# Mutating a nanobody against GrpE

The target is Protein GrpE from Pseudomonadota.

Target sequence: MASDPTAGGAPADMPADADPSLDIPPKPESAAELQQLVDQLQAEKADLQDKQLRALAEAQNVRRRAQQDIEKERKFGIERFARDALSVADNLGRALSALPADLEAVDPALRNVIVGVQATERELQSVLERHGVTRVEALGQPFNAEFHQAMMEVEDSTVPTGTIVQELVPGYLLAGRLLRAAMVAVSKGGPAVRAPSNEN

Starting nanobody sequence: QLQLVESGGGLVQAGGSMRLSCAASGTNPLPVMGWHRQAPGKQRELVAKIFDDSPSYPDSVKGRFTISRDNTKNTVYLQMNSLKVEDTAVYYCAARKSYLGPEYQWGQGTQVTVSS

Folding the sequences together gives this model.
């Protein structure tokens, strides 16, 4: 029962100059009347020009924002897909990391399958890189919380404390932004990390 | 399993050159090989990596060090030119068996000493 009283609020006293049927200005009967008409028309023109400029400015702002949104989508729109694909990359890489050093000792029929899977892994790596998905440097590097997540500490006196001694899960970047931190084991019990104070 | 054996280290005068070699066991080509170094009191740092045949270097050695590989011998080389005393370190070979996997193997290292 939400009826709209359609004609109840209609403006009955709109000014005559709002009438859209005016094709010809009224005849002025004096120079003063002509000047008044000119002043009115000039005021209306200025108002319409102002509204036009405001509308153009708004359209330009909408267009600029839309362009910015398109650029963000181009760069990072694959983030969720890329994150899901990393599990495939992890499993493929782990399986191939288990291969013996000498494939000549493997049954020839199985060797052909292994070579095919190796080629598939290389192609996957190439696809990832073409789409901006690159690997985080981890093993042998100092721990950096911007790129790595320490999952455990291991005793290793042969490297400075805080060195990544094991990469448990590879990390990746998307267009230079962290997609997934490398999950690593860091050393403890080694020499402290310090730059030499004087390297003369 | 996979074994890496470095050779070619030793003593060299500043400004000199030296070539390191790393032979990998087995006949299976290794997709990623590289060199790291560790100077006394410093963290181990990457100095060269070769992904298939695409080398990369940090700025500290770019232009002076060159990594290359011989796939027929499963061997990677590090040519070090214009050596500085600051390059004195134990140099380690590293490799991965797959492009995307986490498993790495390290060599035992070879000492490079640059005297002034």
């Amino acid at each position: 029962m939400a009826s709209d009283p359609t004609a109840g609020g209609a403006p009955a006293d709109m000014p005559a100059d709002a009438d859209p049927s005016l094709d010809i200005p009224p005849k002025p009967e004096s120079a003063a009347e002509l000047q008044q008409l000119v002043d009115q028309l000039q005021a209306e023109k200025a108002d319409l020009q102002d509204k036009q400029l405001r509308a153009l400015a708004e359209a330009q702002n909408v267009r600029r924002r839309a362009q910015q949104d398109i650029e963000k989508e181009r760069k990072f729109g694959i983030e969720r897909f890329a994150r899901d694909a990393l599990s495939v990359a992890d499993n493929l890489g782990r399986a191939l990391s288990a291969l013996p050093a000498d494939l000549e000792a493997v049954d020839p029929a199985l060797r052909n399958v292994i070579v095919g899977v190796q080629a598939t892994e290389r192609e996957l790596q190439s696809v990832l890189e073409r789409h901006g998905v690159t690997r985080v440097e981890a093993l042998g590097q100092p721990f950096n919380a911007e790129f790595h997540q320490a999952m455990m500490e291991v005793e290793d006196s042969t490297v400075p404390t805080g060195t990544i001694v094991q990469e448990l899960v590879p990390g990746y970047l998307l267009a230079g932004r962290l997609l997934r931190a490398a999950m690593v084991a860091v050393s403890k019990g080694g020499p402290a990390v310090r730059a030499p104070s004087n390297e003369n | 399993q996979l074994q890496l054996v470095e050779s070619g280290g030793g003593l060299v005068q500043a400004g000199g050159s030296m070539r390191l070699s790393c032979a990998a066991s087995g006949t299976n080509p290794l997709p990623v090989m590289g060199w790291h170094r560790q100077a006394p009191g410093k963290q181990r740092e990457l100095v060269a990596k070769i992904f298939d045949d695409s080398p990369s270097y940090p700025d500290s050695v770019k232009g002076r060090f060159t990594i290359s590989r011989d796939n027929t011998k499963n061997t990677v080389y590090l040519q070090m030119n214009s050596l500085k005393v600051e390059d004195t370190a134990v140099y380690y070979c590293a490799a991965r068996k797959s492009y995307l996997g986490p498993e790495y193997q390290w060599g035992q290292g070879t000492q490079v000493t640059v005297s002034s």

The structures and binding effects described here all come from computation, and none has been measured.

## Trial 1: F51Y

Q: With each chain numbered sequentially, the binder's Phe51 falls in CDR2, where it rests against target Gln125. Does F51Y leave predicted affinity intact?

A: No, predicted affinity actually increases. Tyr51 keeps the packing and adds a hydrogen bond to Gln125, so its hydroxyl may suit this polar neighbor. The binder's Asn28 also gains a bond to the backbone of target Ala101. F51Y enters the working design.

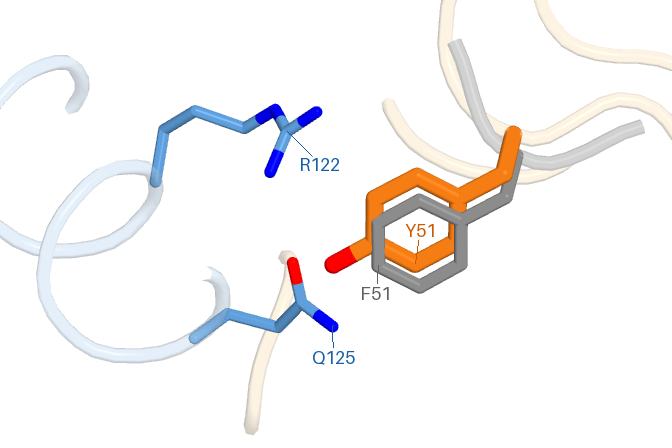
F51Y beside target Arg122 and Gln125, with the old side chain in gray, the new one in orange and target residues in blue. Dashes in these pictures mark polar contacts in a single prediction; some don't hold up in repeat predictions, and the text doesn't count them.

## Trial 2: N28M

Q: Asn28, in the binder's CDR1, hydrogen-bonds to the target backbone at Pro100, Ala101 and Leu103. Would N28M help or hurt the modelled interaction?

A: It hurts badly, and the nanobody can no longer be placed reliably on GrpE. Methionine lacks the amide that bonds to this target loop, which probably explains the loss. Asn28 stays.

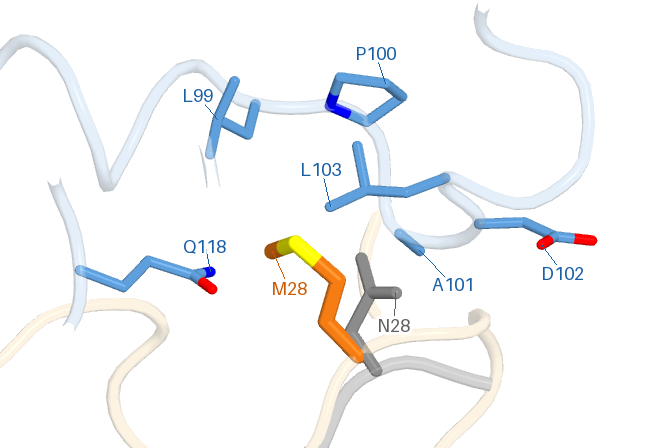
N28M overlaid on the working design's position, near target Pro100, Ala101 and Leu103.

## Trial 3: L100H

Q: The binder's Leu100, in CDR3, nestles among the target's helical residues Ala89, Glu121, Leu124 and Gln125. Does L100H raise, lower or preserve predicted binding?

A: It raises it. His100 keeps those neighbors and adds a side-chain hydrogen bond to Glu121, suggesting that this partly polar site favors a residue able to both pack and bond. L100H is carried forward, although the bond from binder Tyr51 to target Gln125 disappears.

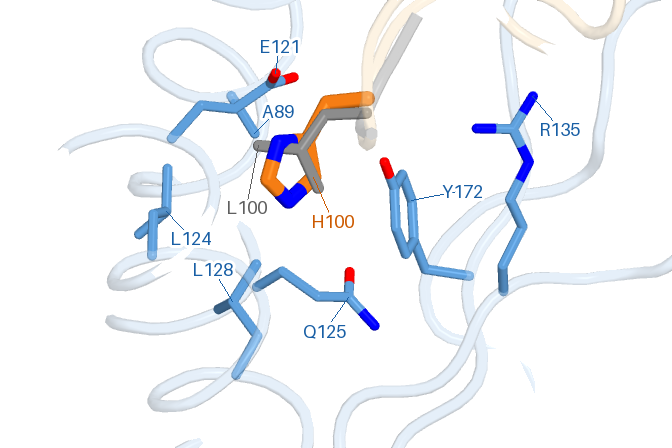
L100H among target Ala89, Glu121, Leu124 and Gln125.

## Trial 4: Y51P

Q: The binder's Tyr51 now only grazes target Gln125. Does predicted affinity survive Y51P?

A: Yes, it is about the same. Pro51 makes no lasting contact with GrpE, but with its hydrogen bond already gone, the tyrosine may have been contributing little. The working design keeps Tyr51.

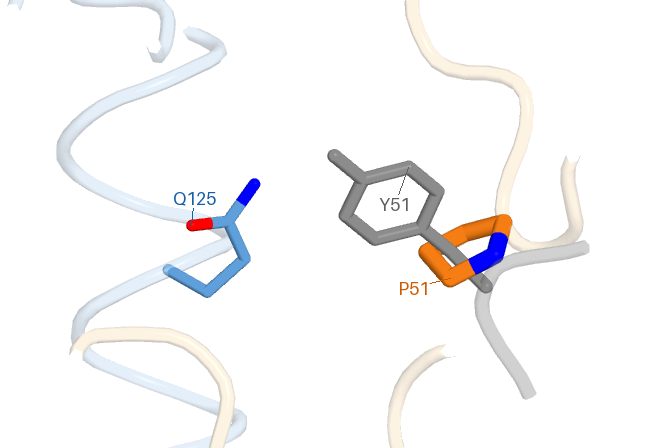
Y51P next to target Gln125.

## Trial 5: R96G

Q: Arg96, in the binder's CDR3, lies against target Arg135 even though both are positively charged. Is R96G expected to help or hurt binding?

A: It is expected to hurt, and by a lot. Gly96 has no stable target contact, and neighboring Lys97 loses its bond to the backbone of target Ser97. Any relief from repulsion seems to be outweighed, perhaps because arginine supports the shape of CDR3 while glycine loosens it. Arg96 remains.

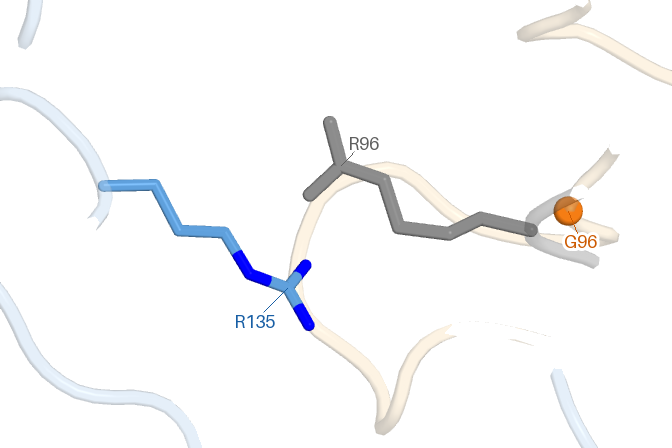
R96G next to target Arg135.

## Trial 6: D52F

Q: The binder's Asp52, in CDR2, forms a salt bridge with target Arg122. Does D52F raise, lower or preserve computed binding?

A: It lowers it sharply, leaving no dependable model of the complex. The likely cause is that a bulky, uncharged ring cannot replace a carboxylate as the arginine's partner. Asp52 is retained.

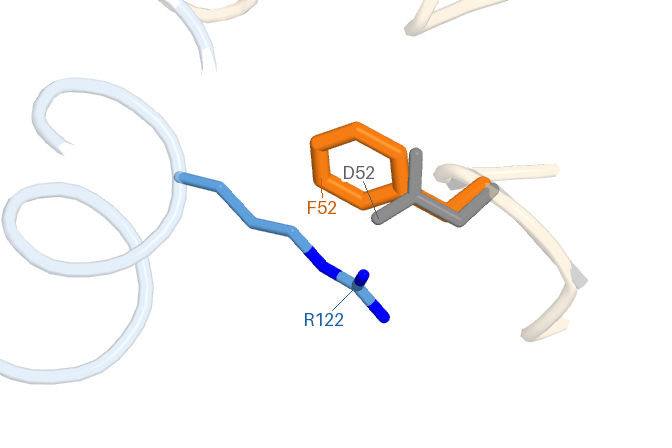
D52F overlaid on the working design's position, beside target Arg122.

## Trial 7: R96Y

Q: The binder's Arg96 still leans on target Arg135. Does R96Y leave predicted affinity intact?

A: No, it drops steeply, and the binding arrangement becomes too uncertain to read contacts from. Since both tiny glycine and large tyrosine fare poorly, arginine appears to supply something beyond bulk, though its target contacts do not reveal what. The working design is unchanged.

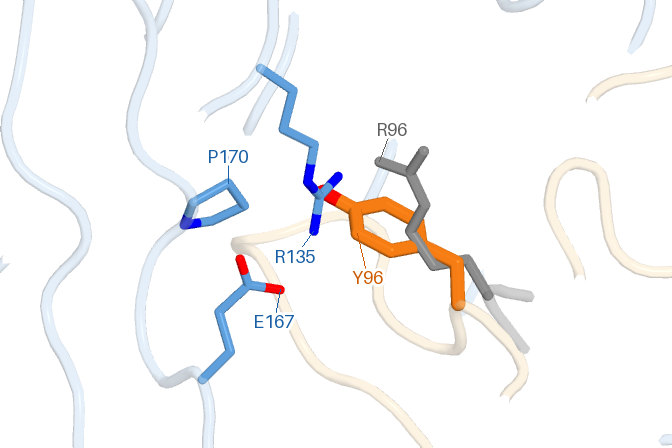
R96Y overlaid on the working design's position, near target Arg135, Glu167 and Pro170.

## Trial 8: E103R

Q: Glu103, in the binder's CDR3, touches target Leu139, bonds through its backbone to target Glu167 and sits near the like charge of target Glu137. Would E103R help or hurt the predicted interaction?

A: It hurts. Reversing the charge looks attractive on paper, but Arg103 settles on no target partner, and the old contacts vanish. Losing them plausibly costs more than removing the repulsion gains, so Glu103 stays.

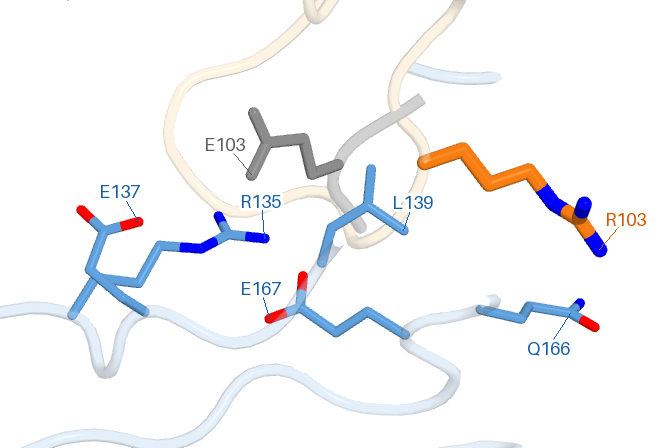
E103R near target Glu137, Leu139 and Glu167.

## Trial 9: K97H

Q: The binder's Lys97, in CDR3, lies against target Ser97 and hydrogen-bonds to the target backbone at Ser97 and Leu99. Does predicted binding rise, fall or hold with K97H?

A: It falls. His97 merely brushes target Leu96 and Ser97, and both bonds are gone. Histidine probably lacks the reach and charged tip that let lysine engage backbone carbonyls at the end of this helix. Lys97 is kept.

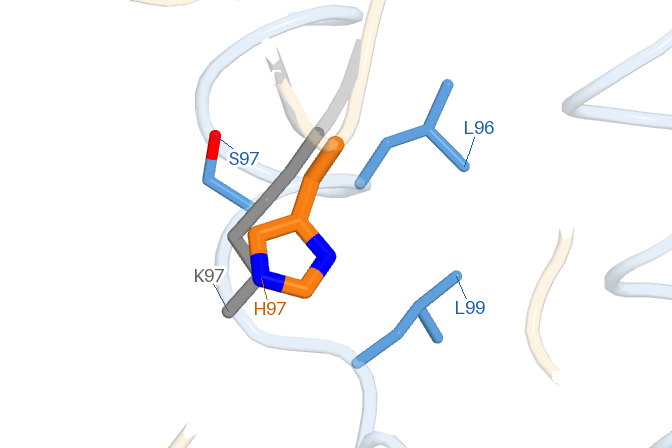
K97H beside target Leu96, Ser97 and Leu99.

## Trial 10: S98H

Q: Ser98, in the binder's CDR3, fits against target Gly93 and Leu96, hydrogen-bonding to the Gly93 backbone and to target Ser97. Does S98H leave modelled affinity intact?

A: No, it drops a long way. His98 bonds to the target backbone at Leu96 and Ser97 but loses Gly93, while binder His100 loses its side-chain bond to target Glu121. The ring may be too large to sit so close to the helix without disturbing its neighbors. Ser98 remains.

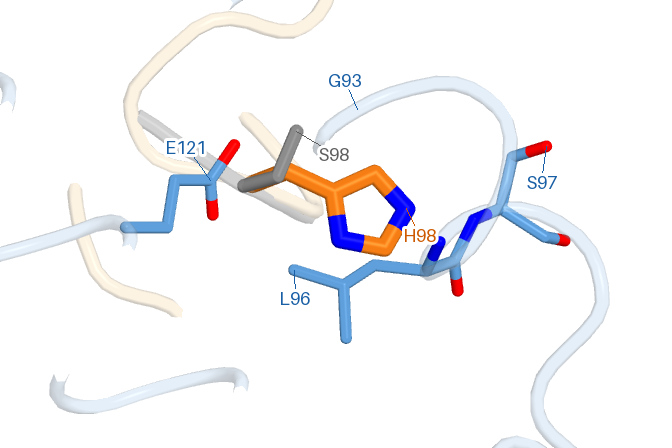
S98H with target Gly93, Leu96, Ser97 and Glu121.

## Trial 11: Y99L

Q: The binder's Tyr99, in CDR3, lies across target Glu121, Arg122 and Gln125, and its backbone bonds to target Glu121 and Arg135. Would Y99L help or hurt predicted binding?

A: Neither, really. Leu99 gives up Gln125 but keeps the other packing and the backbone bonds, which suggests that the aromatic ring is dispensable. With no clear gain, Tyr99 stays.

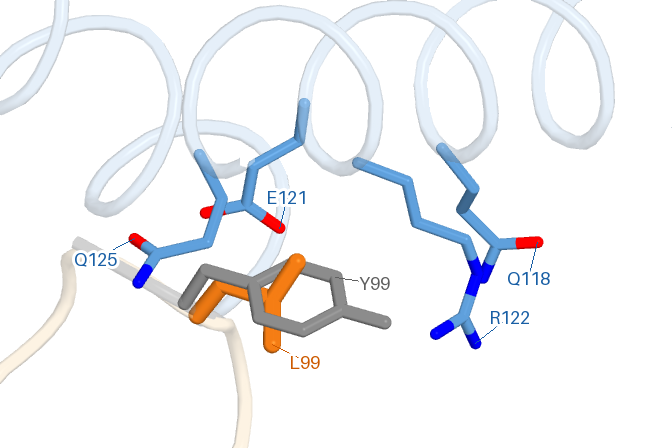
Y99L alongside target Glu121, Arg122 and Gln125.

## Trial 12: H100I

Q: The binder's His100 sits among target Ala89, Glu121, Leu124 and Gln125, with its ring bonded to Glu121. Does H100I raise, lower or preserve predicted binding?

A: It lowers it greatly. Ile100 touches the same residues, but the side-chain hydrogen bond is lost and the nanobody shifts on the target. Leucine also lacks that bond, so isoleucine's branching close to the backbone may be an added problem. His100 is retained.

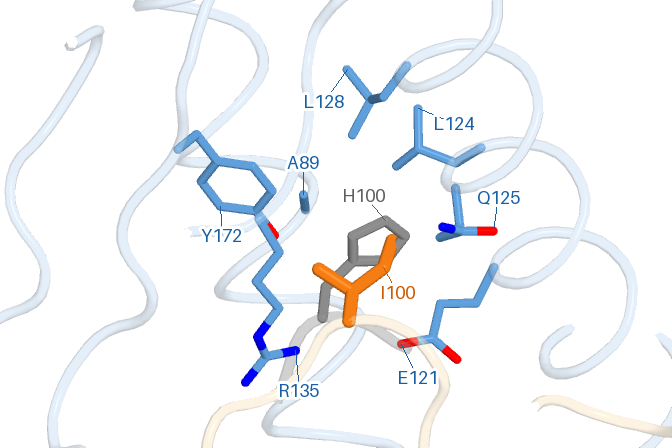
H100I among target Ala89, Glu121, Leu124 and Gln125.

## Trial 13: K97Y

Q: The binder's Lys97 reaches the backbone of target Ser97 and Leu99. Does computed affinity hold up under K97Y?

A: No, it falls heavily. Tyr97 rests against target Ser97 but makes neither hydrogen bond. Together with the histidine result, this suggests that a ring is a poor substitute for lysine's flexible chain and amino group. The working design keeps Lys97.

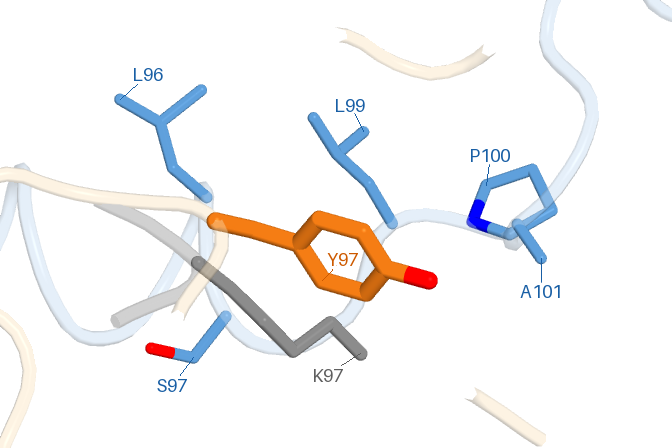
K97Y near target Leu96, Ser97 and Leu99.

## Trial 14: P102S

Q: Pro102, in the binder's CDR3, contacts Glu167 on a target strand. Would P102S help or hurt the modelled interaction?

A: It helps. Ser102 touches target Glu167 and Pro170 and hydrogen-bonds to the backbone of target Leu168. Proline has no donor to offer the strand, so the new bond is a likely contributor, though framework contacts also rearrange, notably at binder Gln43. P102S joins the working design.

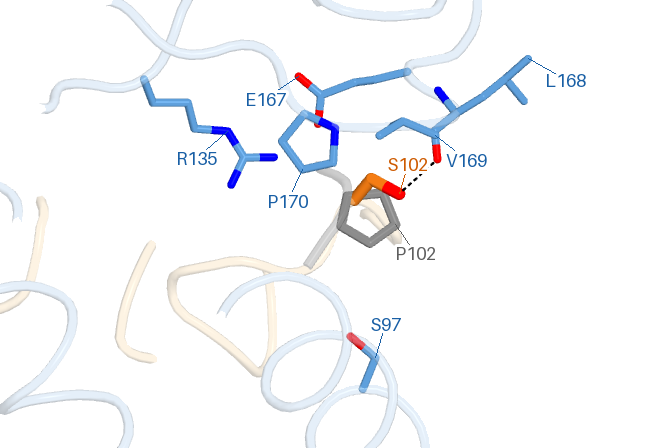
P102S beside target Glu167, Leu168 and Pro170.

## Trial 15: Y99W

Q: The side chain of binder Tyr99 spans target Glu121, Arg122 and Gln125. Is Y99W predicted to raise, lower or preserve binding?

A: It is predicted to lower it. Trp99 keeps the backbone bonds but loses the packing against Arg122 that tyrosine and leucine share. The larger ring may fit this helix face less well, and Tyr99 remains.

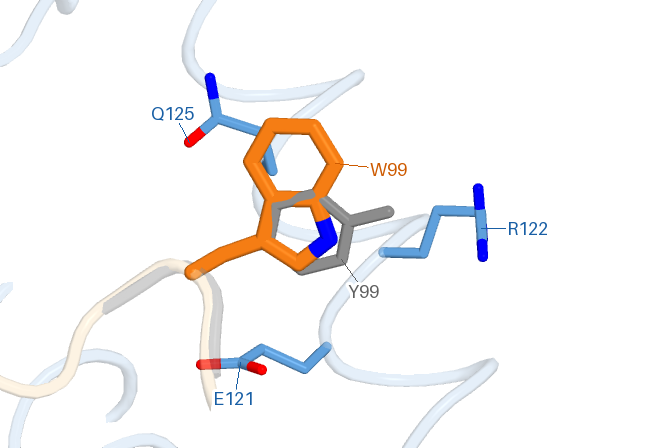
Y99W alongside target Glu121, Arg122 and Gln125.

## Trial 16: S102N

Q: The binder's Ser102 touches target Glu167 and Pro170 and bonds to the backbone of target Leu168. Does S102N leave predicted affinity intact?

A: Yes, it is essentially unchanged. Asn102 keeps these contacts and adds a bond to the Glu167 backbone. Either small polar residue seems to satisfy the strand, and the extra bond brings no evident benefit. Ser102 stays.

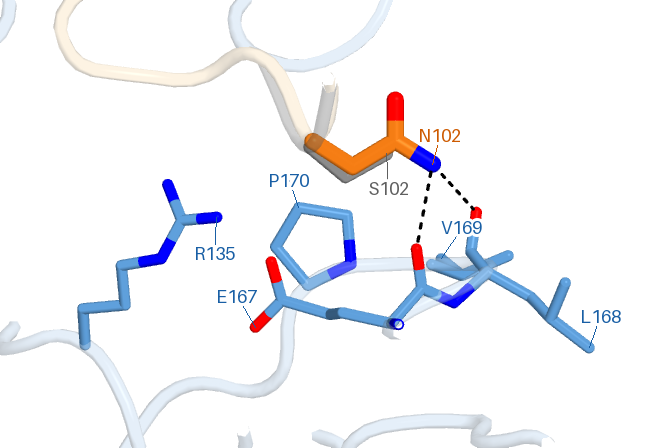
S102N beside target Glu167, Leu168 and Pro170.

## Trial 17: Y51W

Q: The binder's Tyr51 makes only glancing contact with target Gln125 and Arg135. Would Y51W help or hurt computed binding?

A: It hurts. Trp51 packs against Gln125, while binder Gln43 loses its bond to the backbone of target Gln141. The local contacts do not explain the decline, although tryptophan's size could be hard to accommodate. Tyr51 is kept.

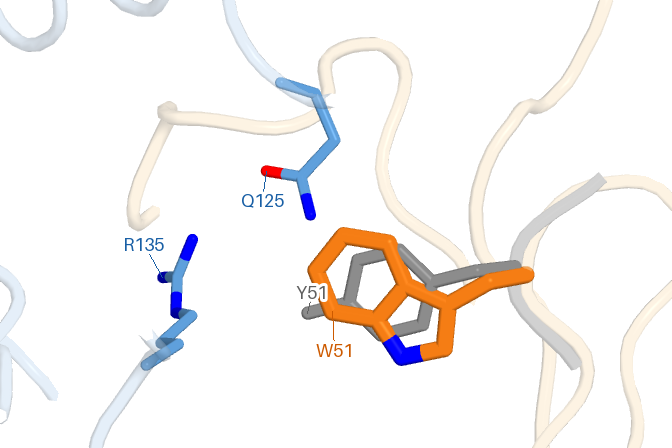
Y51W with target Gln125 and Arg135.

## The resulting design

The best design in this series combines F51Y, L100H and P102S. It is predicted to bind far better than the starting nanobody, and its interface is modelled with confidence.

Final sequence: QLQLVESGGGLVQAGGSMRLSCAASGTNPLPVMGWHRQAPGKQRELVAKIYDDSPSYPDSVKGRFTISRDNTKNTVYLQMNSLKVEDTAVYYCAARKSYHGSEYQWGQGTQVTVSS

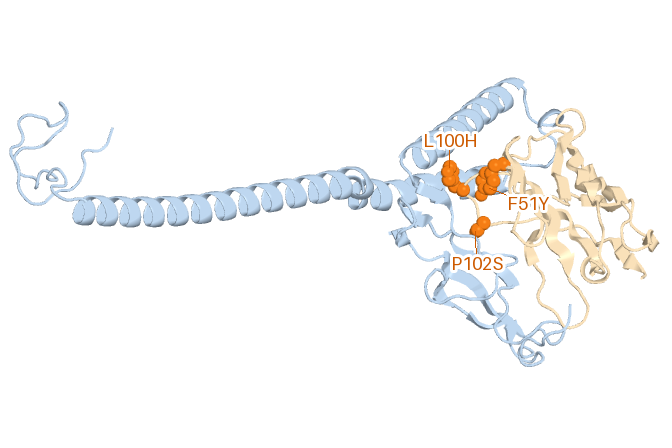
The whole final complex, with GrpE in pale blue, the nanobody in pale orange and the side chains from F51Y, L100H and P102S as orange spheres.

## What GrpE wants from a binder

The predictions favor an interface centered on CDR3, with polar side chains sized to reach their partners. Binder position 97 does best with lysine, which bonds to the target backbone, and position 98 with a small serine close against the helix. Position 100 favors histidine, which combines packing with a bond to target Glu121. At 102, serine or asparagine can engage the backbone of target Leu168, while 99 accepts tyrosine or leucine.

Outside CDR3, the models favor keeping binder Asn28 against the target loop around Ala101, and binder Asp52 paired with target Arg122. Binder position 51 appears less central: tyrosine improves on phenylalanine, yet proline does about as well once His100 is present.

The predictions argue against tryptophan at binder positions 51 and 99, rings at 97 and 98, isoleucine at 100, and hydrophobic replacements at 28 and 52. They also caution against removing a residue just because it sits near a like charge, since binder Arg96 and Glu103 each outperform every replacement tried.